# Minibinder replacements against a Caenorhabditis polysaccharide biosynthesis domain-containing protein

The target is a polysaccharide biosynthesis domain-containing protein from Caenorhabditis.

Target sequence: MTRRRRDQFHQQKLNQQKNAIRDFANASEDIVNAGNHAKTYLRIITSGDPTAFPLHKEQTQMVAAFKKAFPNQNIEVITKEELEAMAESPKFAEFKDKFKDMVPEYKRATFVRLRADEAYGTRNSIVVPRLLFMGIEMRRNTEGVNMRLQAQIIANNATVRQE

Starting binder sequence: MSYEEFRRIQSEIKRRILEEERPKTFREFDRVLDRIIEELERRAPDLAKKGITLDDLMELRDNAYSVWRDVYYRRRRR

Backbone model:
């Protein structure tokens, strides 16, 4: 048992090294794409009715499943540790298996805001898989959080940008 | 149907970027794409009725960026 766990740990470490090399080759593109995505998403949720577009045509069933997976999760303020735990959890793995075919880019690196009342920024952004971003933001939109906090997001964005 | 509308918008964006406005720098490209997204946002009631989603708008932006960036870097190769 102990030797099997060491062998599995060693193999995981080797796989992490291979993934890190490949990820380095793509890292700047992925971060630029994530930044562009965040810029566009922020514009959409602050320029009118954030619910004018559903995030996905199956939003209703996706939100229901996400709430079932994480029923006690506060989506107005989420810590980095909570996001990392969600992303690595069996509940999120089940959520991914159910919806990955409906979201072609479900693994793509995507910025999520930790606090819903702030814009993206150094202290309020973390990279997650696209599908986790969608679960969180579909809740924020369908529960009216983004609409209610829109003025605060706009005001925060103006102070962070430093033109 | 929504797939058909998505492809029409995608083609319109590509033509506007690559053939009409032809931005030459990342800053110019960002300005052009921001205007295009703003125009799509104004059409939101109609586009949403045709099945266009926020994820579709994000994918349209990602695709346009990738296409333009590939052209931009190819011009700078020797």

All structures and effects on binding described here come from computation, and none has been measured.

## Round 1: Leu54 to Glu

Binder Leu54, in helix 3, rests against target Tyr41, Ile44, Phe53 and Leu55 and forms a backbone hydrogen bond with target Pro54. Replacing it with Glu leaves predicted affinity about the same, so the starting design remains the template, the best design so far.

Glu54 loses Ile44 but keeps the other contacts, adding a hydrogen bond to target His37 and a salt bridge to target Arg130. These polar gains may offset lost packing, which includes that of binder Met58 against target Thr40 and Tyr41.

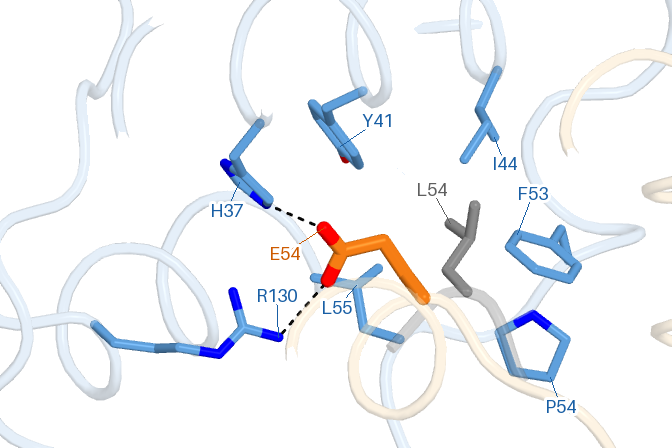
Leu54 to Glu near target His37, Tyr41 and Arg130, with the old side chain gray, the new one orange and target residues blue. Here and below, any dashes link polar atoms that lie close in one sampled model; some don't hold up in repeat predictions, and the text doesn't count them.

## Round 2: Arg69 to Lys

Binder Arg69, further along helix 3, lies against target Glu29 and forms a salt bridge with it. With Lys here, the modelled interface is essentially level with the template, which is retained.

The binder shifts, Lys69 finds no stable partner, and binder Asp34 loses its salt bridge to target Lys39. The Glu29 pairing apparently contributes little in this design.

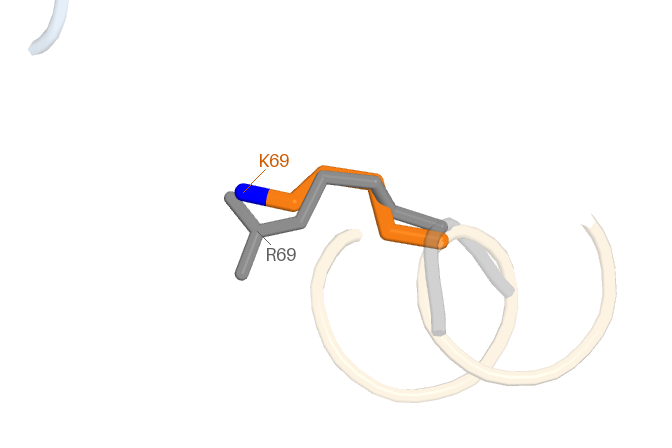
Arg69 to Lys, with the old binder overlaid on the new pose and no target residue near enough to draw.

## Round 3: Asp62 to Glu

Binder Asp62, in helix 3, forms salt bridges with target Arg108 and Arg130. Lengthening it to Glu makes no appreciable difference to the prediction and is not adopted.

Glu62 keeps Arg108, loses Arg130 and approaches the negatively charged target Glu105. The extra reach seems to offer no better charge pairing.

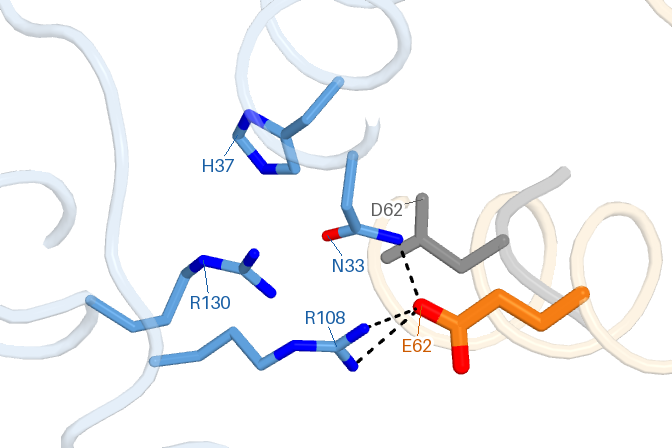
Asp62 to Glu beside target His37, Arg108 and Arg130.

## Round 4: Met58 to Glu

Binder Met58, in helix 3, contacts His37, Thr40 and Tyr41 on a target helix. Its replacement by Glu comes out about even in the prediction, and the template stands.

The pose moves, and Glu58 retains only His37. That this loss of packing costs so little suggests Met makes limited use of the site.

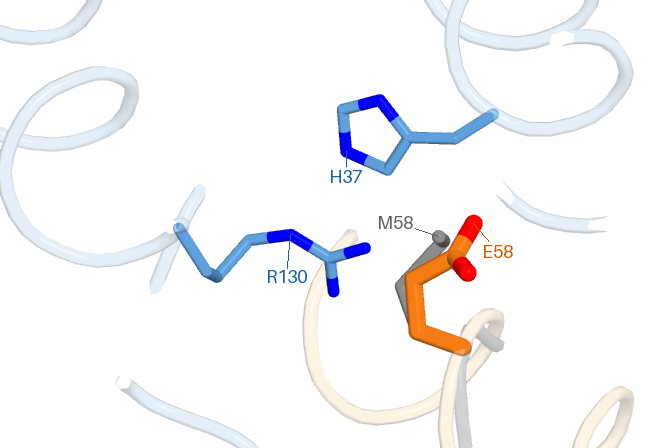
Met58 to Glu near target His37 and Arg130, with the old binder overlaid on the new pose.

## Round 5: Met58 to Trp

The same binder methionine, lying against target His37, Thr40 and Tyr41, is now replaced by Trp. The modelled interface improves greatly, and this design becomes the template.

Trp58 keeps His37 and Thr40, gives up Tyr41 and extends to target Thr110, Arg130 and Phe133. It also hydrogen bonds to the backbone of His37, a residue that gains a further hydrogen bond from binder Asp62. The broad, rigid indole probably fills space that neither Met nor Glu can, while its ring NH supplies a hydrogen bond donor.

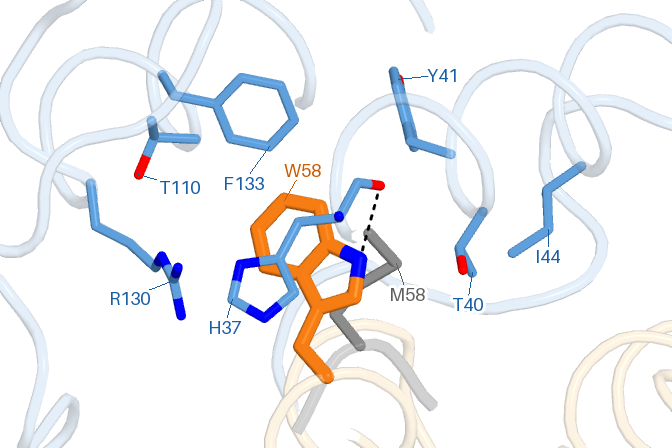
Met58 to Trp among target His37, Thr40, Thr110, Arg130 and Phe133.

## Round 6: Arg61 to Tyr

In the new template, binder Arg61 of helix 3 touches target Asn36 and sits close to the like charge of target Arg43. Replacement by Tyr is expected to reduce affinity, so Arg stays.

Tyr61 removes the charge conflict, keeps the Asn36 contact and adds a hydrogen bond to it. In helix 2, however, binder Glu38 and Glu41 lose their packing against target Arg43 and Ile44, respectively. The stiff ring may disturb how that helix sits, outweighing the local gain.

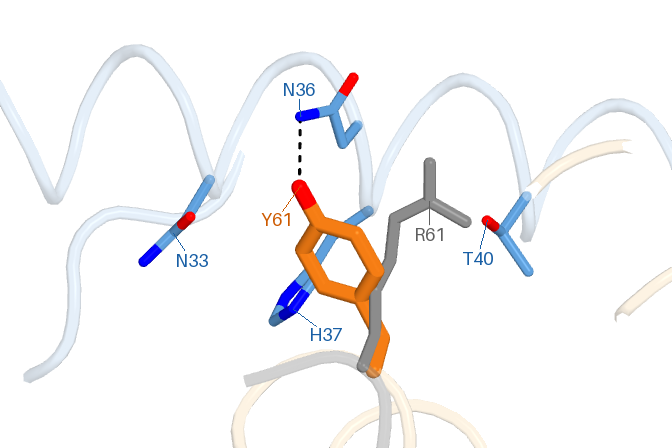
Arg61 to Tyr beside target Asn36, His37 and Thr40.

## Round 7: Asp55 to Leu

Binder Asp55, near the start of helix 3, touches target Met134 and shares a backbone hydrogen bond with target Leu55. Leu at this position comes out ahead in the prediction and enters the template.

The contacts are unchanged, so the benefit probably lies in their chemistry. A hydrocarbon side chain suits the nonpolar Met134, whereas a carboxylate pays to shed water there.

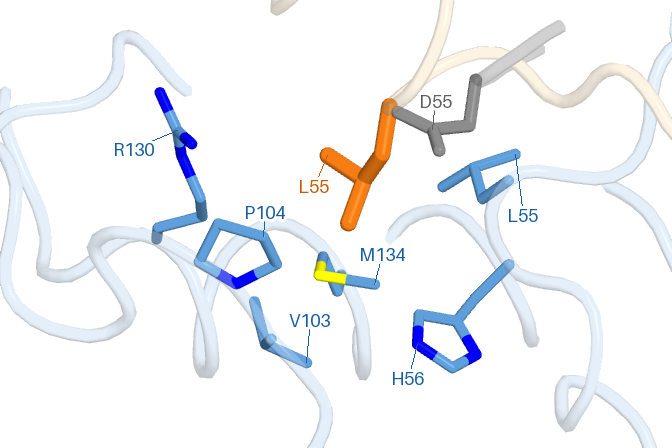
Asp55 to Leu near target Leu55, Val103, Pro104 and Met134.

## Round 8: Leu54 to Val

Binder Leu54 now contacts target Tyr41, Leu55 and Phe133 and still bonds to the backbone of target Pro54. Shortening it to Val has little effect on expected affinity, and Leu is kept.

Val54 trades Phe133 for target Phe53 and preserves the rest. Since Glu was also tolerated, the shared backbone bond may matter more than the particular side chain.

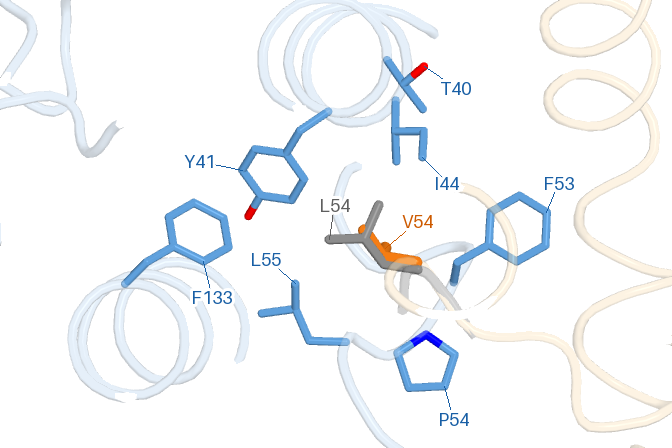
Leu54 to Val among target Tyr41, Phe53, Pro54, Leu55 and Phe133.

## Round 9: Gln10 to Trp, Thr53 to Val and Trp58 to His

Binder Gln10, in helix 1, has no lasting target contact, while Thr53, in the loop before helix 3, touches target Pro54 and His56. Binder Trp58 spans target His37, Thr40, Thr110, Arg130 and Phe133. With Trp, Val and His at these respective positions, the modelled interface deteriorates sharply, and the set is dropped.

The binder shifts, Trp10 only grazes target Phe24, and neither Val53 nor His58 holds a stable contact. Helix 2 also loses contacts with target Lys39, Arg43 and Phe53. Removing the indole is a plausible cause given round 5, but the replacements cannot be judged separately.

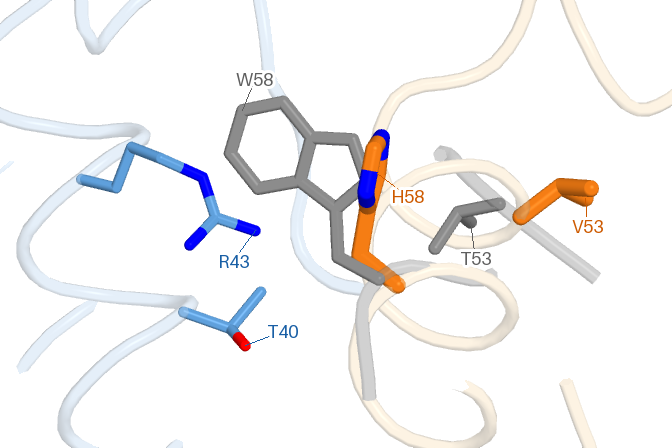
Trp58 to His and Thr53 to Val, with target Thr40 and Arg43 and the old binder overlaid on the new pose.

## Round 10: Met1 to Ser, Ile52 to Leu and Thr53 to Ser

Binder Met1 makes no persistent target contact. In the loop before helix 3, binder Ile52 rests on target Phe53, and Thr53 on target Pro54 and His56. Changing them to Ser, Leu and Ser, respectively, is expected to enhance affinity, and all are carried forward.

Ser1 stays free, and Leu52 only brushes target Phe53 and Pro54. Ser53 keeps the threonine's contacts and adds a hydrogen bond to the backbone of target Leu55, while binder Leu55 gains target Val103. The two loops may fit more closely, although no single replacement can be credited.

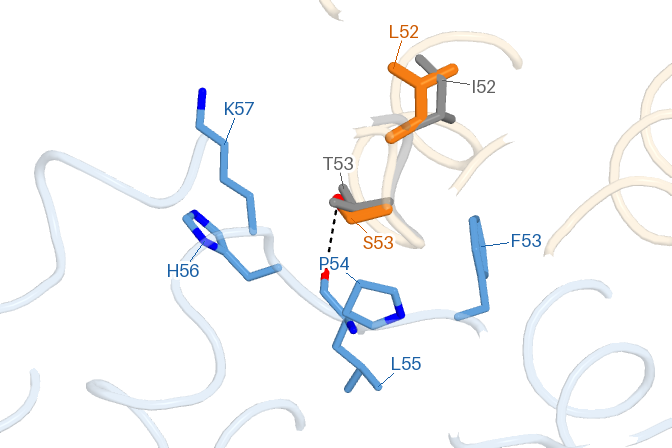
Thr53 to Ser and Ile52 to Leu along target Phe53, Pro54, Leu55 and His56.

## Round 11: Glu59 to Leu

Binder Glu59, in helix 3, has no regular partner on the target. With Leu in its place, the prediction is about level, and the template is unchanged.

Leu59 reaches target Pro104, and binder Tyr65 gains a hydrogen bond to target Asn36. These additions may be too peripheral to matter.

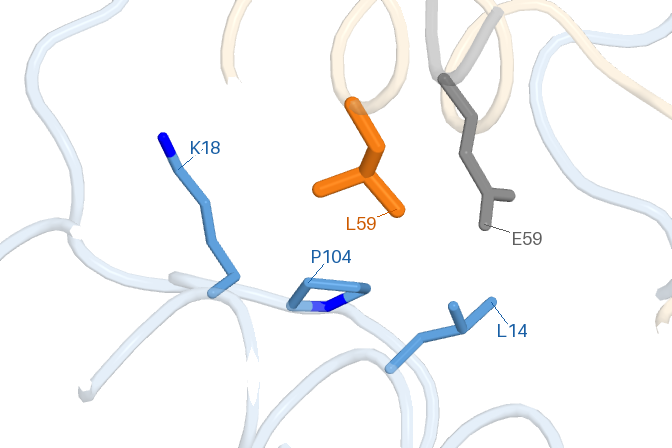
Glu59 to Leu with target Leu14, Lys18 and Pro104.

## Round 12: Ala48 to Met

Binder Ala48, in helix 2, sits against target Phe53. The Met variant falls far behind in the prediction and is discarded.

Met48 touches target Ala52 and Pro54 as well as Phe53, but binder Leu54 loses target Phe133 and binder Trp58 loses target Thr40. The longer side chain probably acts as a wedge, loosening helix 3 at the center of the interface.

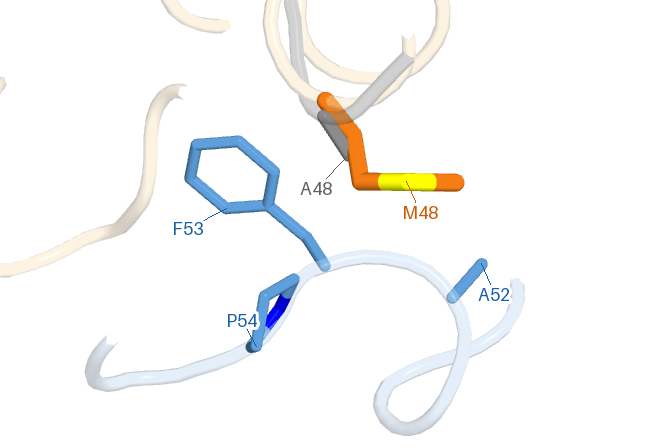
Ala48 to Met against target Ala52, Phe53 and Pro54.

## Round 13: Leu47 to Gln

Binder Leu47, in helix 2, makes only glancing contact with target Phe53. When it becomes Gln, the modelled interface deteriorates, so Leu is retained.

Gln47 touches Phe53 just as lightly, and the contacts do not explain the decline. Leu may help hold the binder's own helices in place.

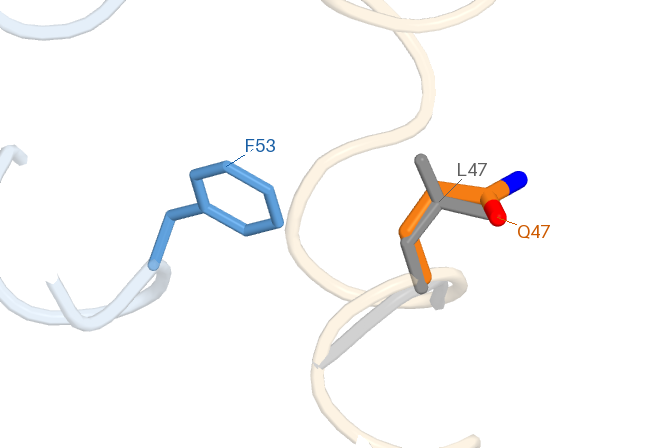
Leu47 to Gln near target Phe53.

## Round 14: Leu55 to Ile

Binder Leu55 lies against target Val103 and Met134 and hydrogen bonds, backbone to backbone, with target Leu55. Ile is expected to leave affinity much as it is and is not taken up.

Ile55 keeps the backbone bond and Met134, exchanging Val103 for target His56 and Pro104. Together with round 7, this suggests that nonpolar character counts for more than branching.

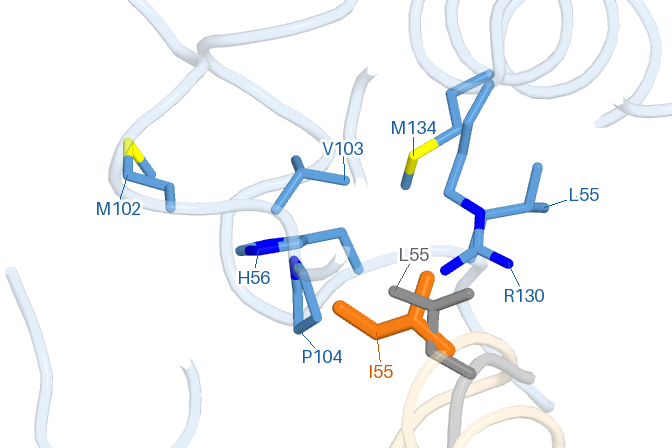
Leu55 to Ile among target His56, Val103, Pro104 and Met134.

## Round 15: Arg69 to Lys

Binder Arg69 still forms a salt bridge with target Glu29 in the current template. Replacement by Lys again comes out about even in the prediction, and Arg remains.

This time Lys69 preserves the salt bridge, so either positive side chain appears adequate.

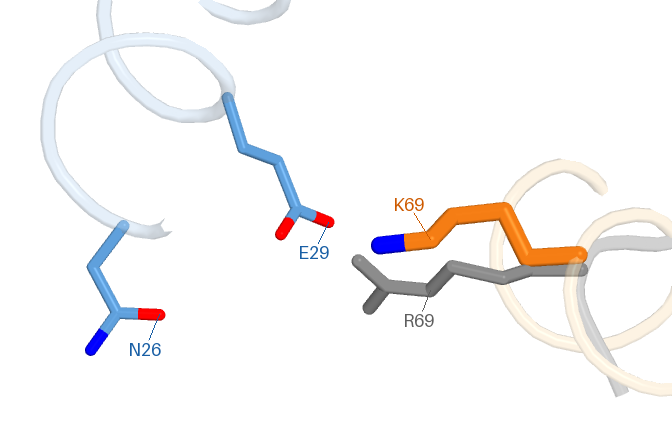
Arg69 to Lys near target Asn26 and Glu29.

## The resulting design

The best design is the template from round 10, which carries Met1 to Ser, Ile52 to Leu, Thr53 to Ser, Asp55 to Leu and Met58 to Trp. It comes out far ahead of the starting binder in the prediction, and its interface is modelled with confidence.

Final binder sequence: SSYEEFRRIQSEIKRRILEEERPKTFREFDRVLDRIIEELERRAPDLAKKGLSLLDLWELRDNAYSVWRDVYYRRRRR

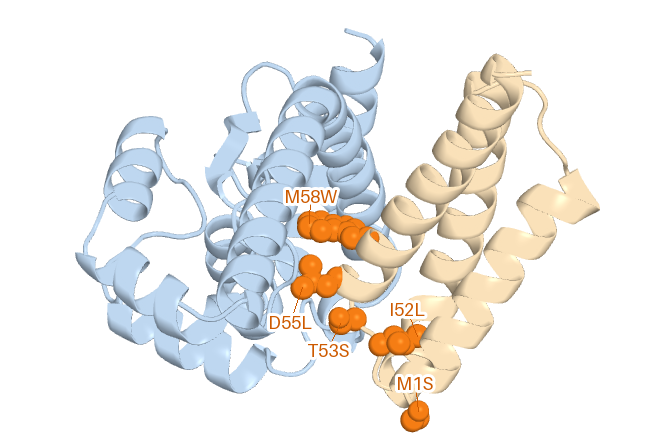
The final complex, with the target pale blue, the binder pale orange and side chains that differ from the start as orange spheres.

## What the predictions favor for this target

The predictions chiefly favor Trp at binder position 58, reaching from target His37 and Thr40 across to Thr110, Arg130 and Phe133. They also favor a nonpolar residue, Leu or Ile, at binder position 55 against target Met134. Binder positions 54 and 55 pair through their backbones with the target loop, and position 54 accepts varied side chains. Ser53 of the binder adds a hydrogen bond to that loop, though its benefit is known only in combination.

Along binder helix 2, the models favor a small Ala48 against target Phe53 and Leu at position 47, while Asp34 and Glu41 pair with target Arg43. Binder positions 59, 62 and 69 tolerate the replacements tried.

The changes to avoid are a long side chain such as Met at binder position 48, Gln at 47, Tyr at 61 and, probably, loss of Trp58. Added contacts at one position can accompany a weaker predicted interface when established packing is lost elsewhere.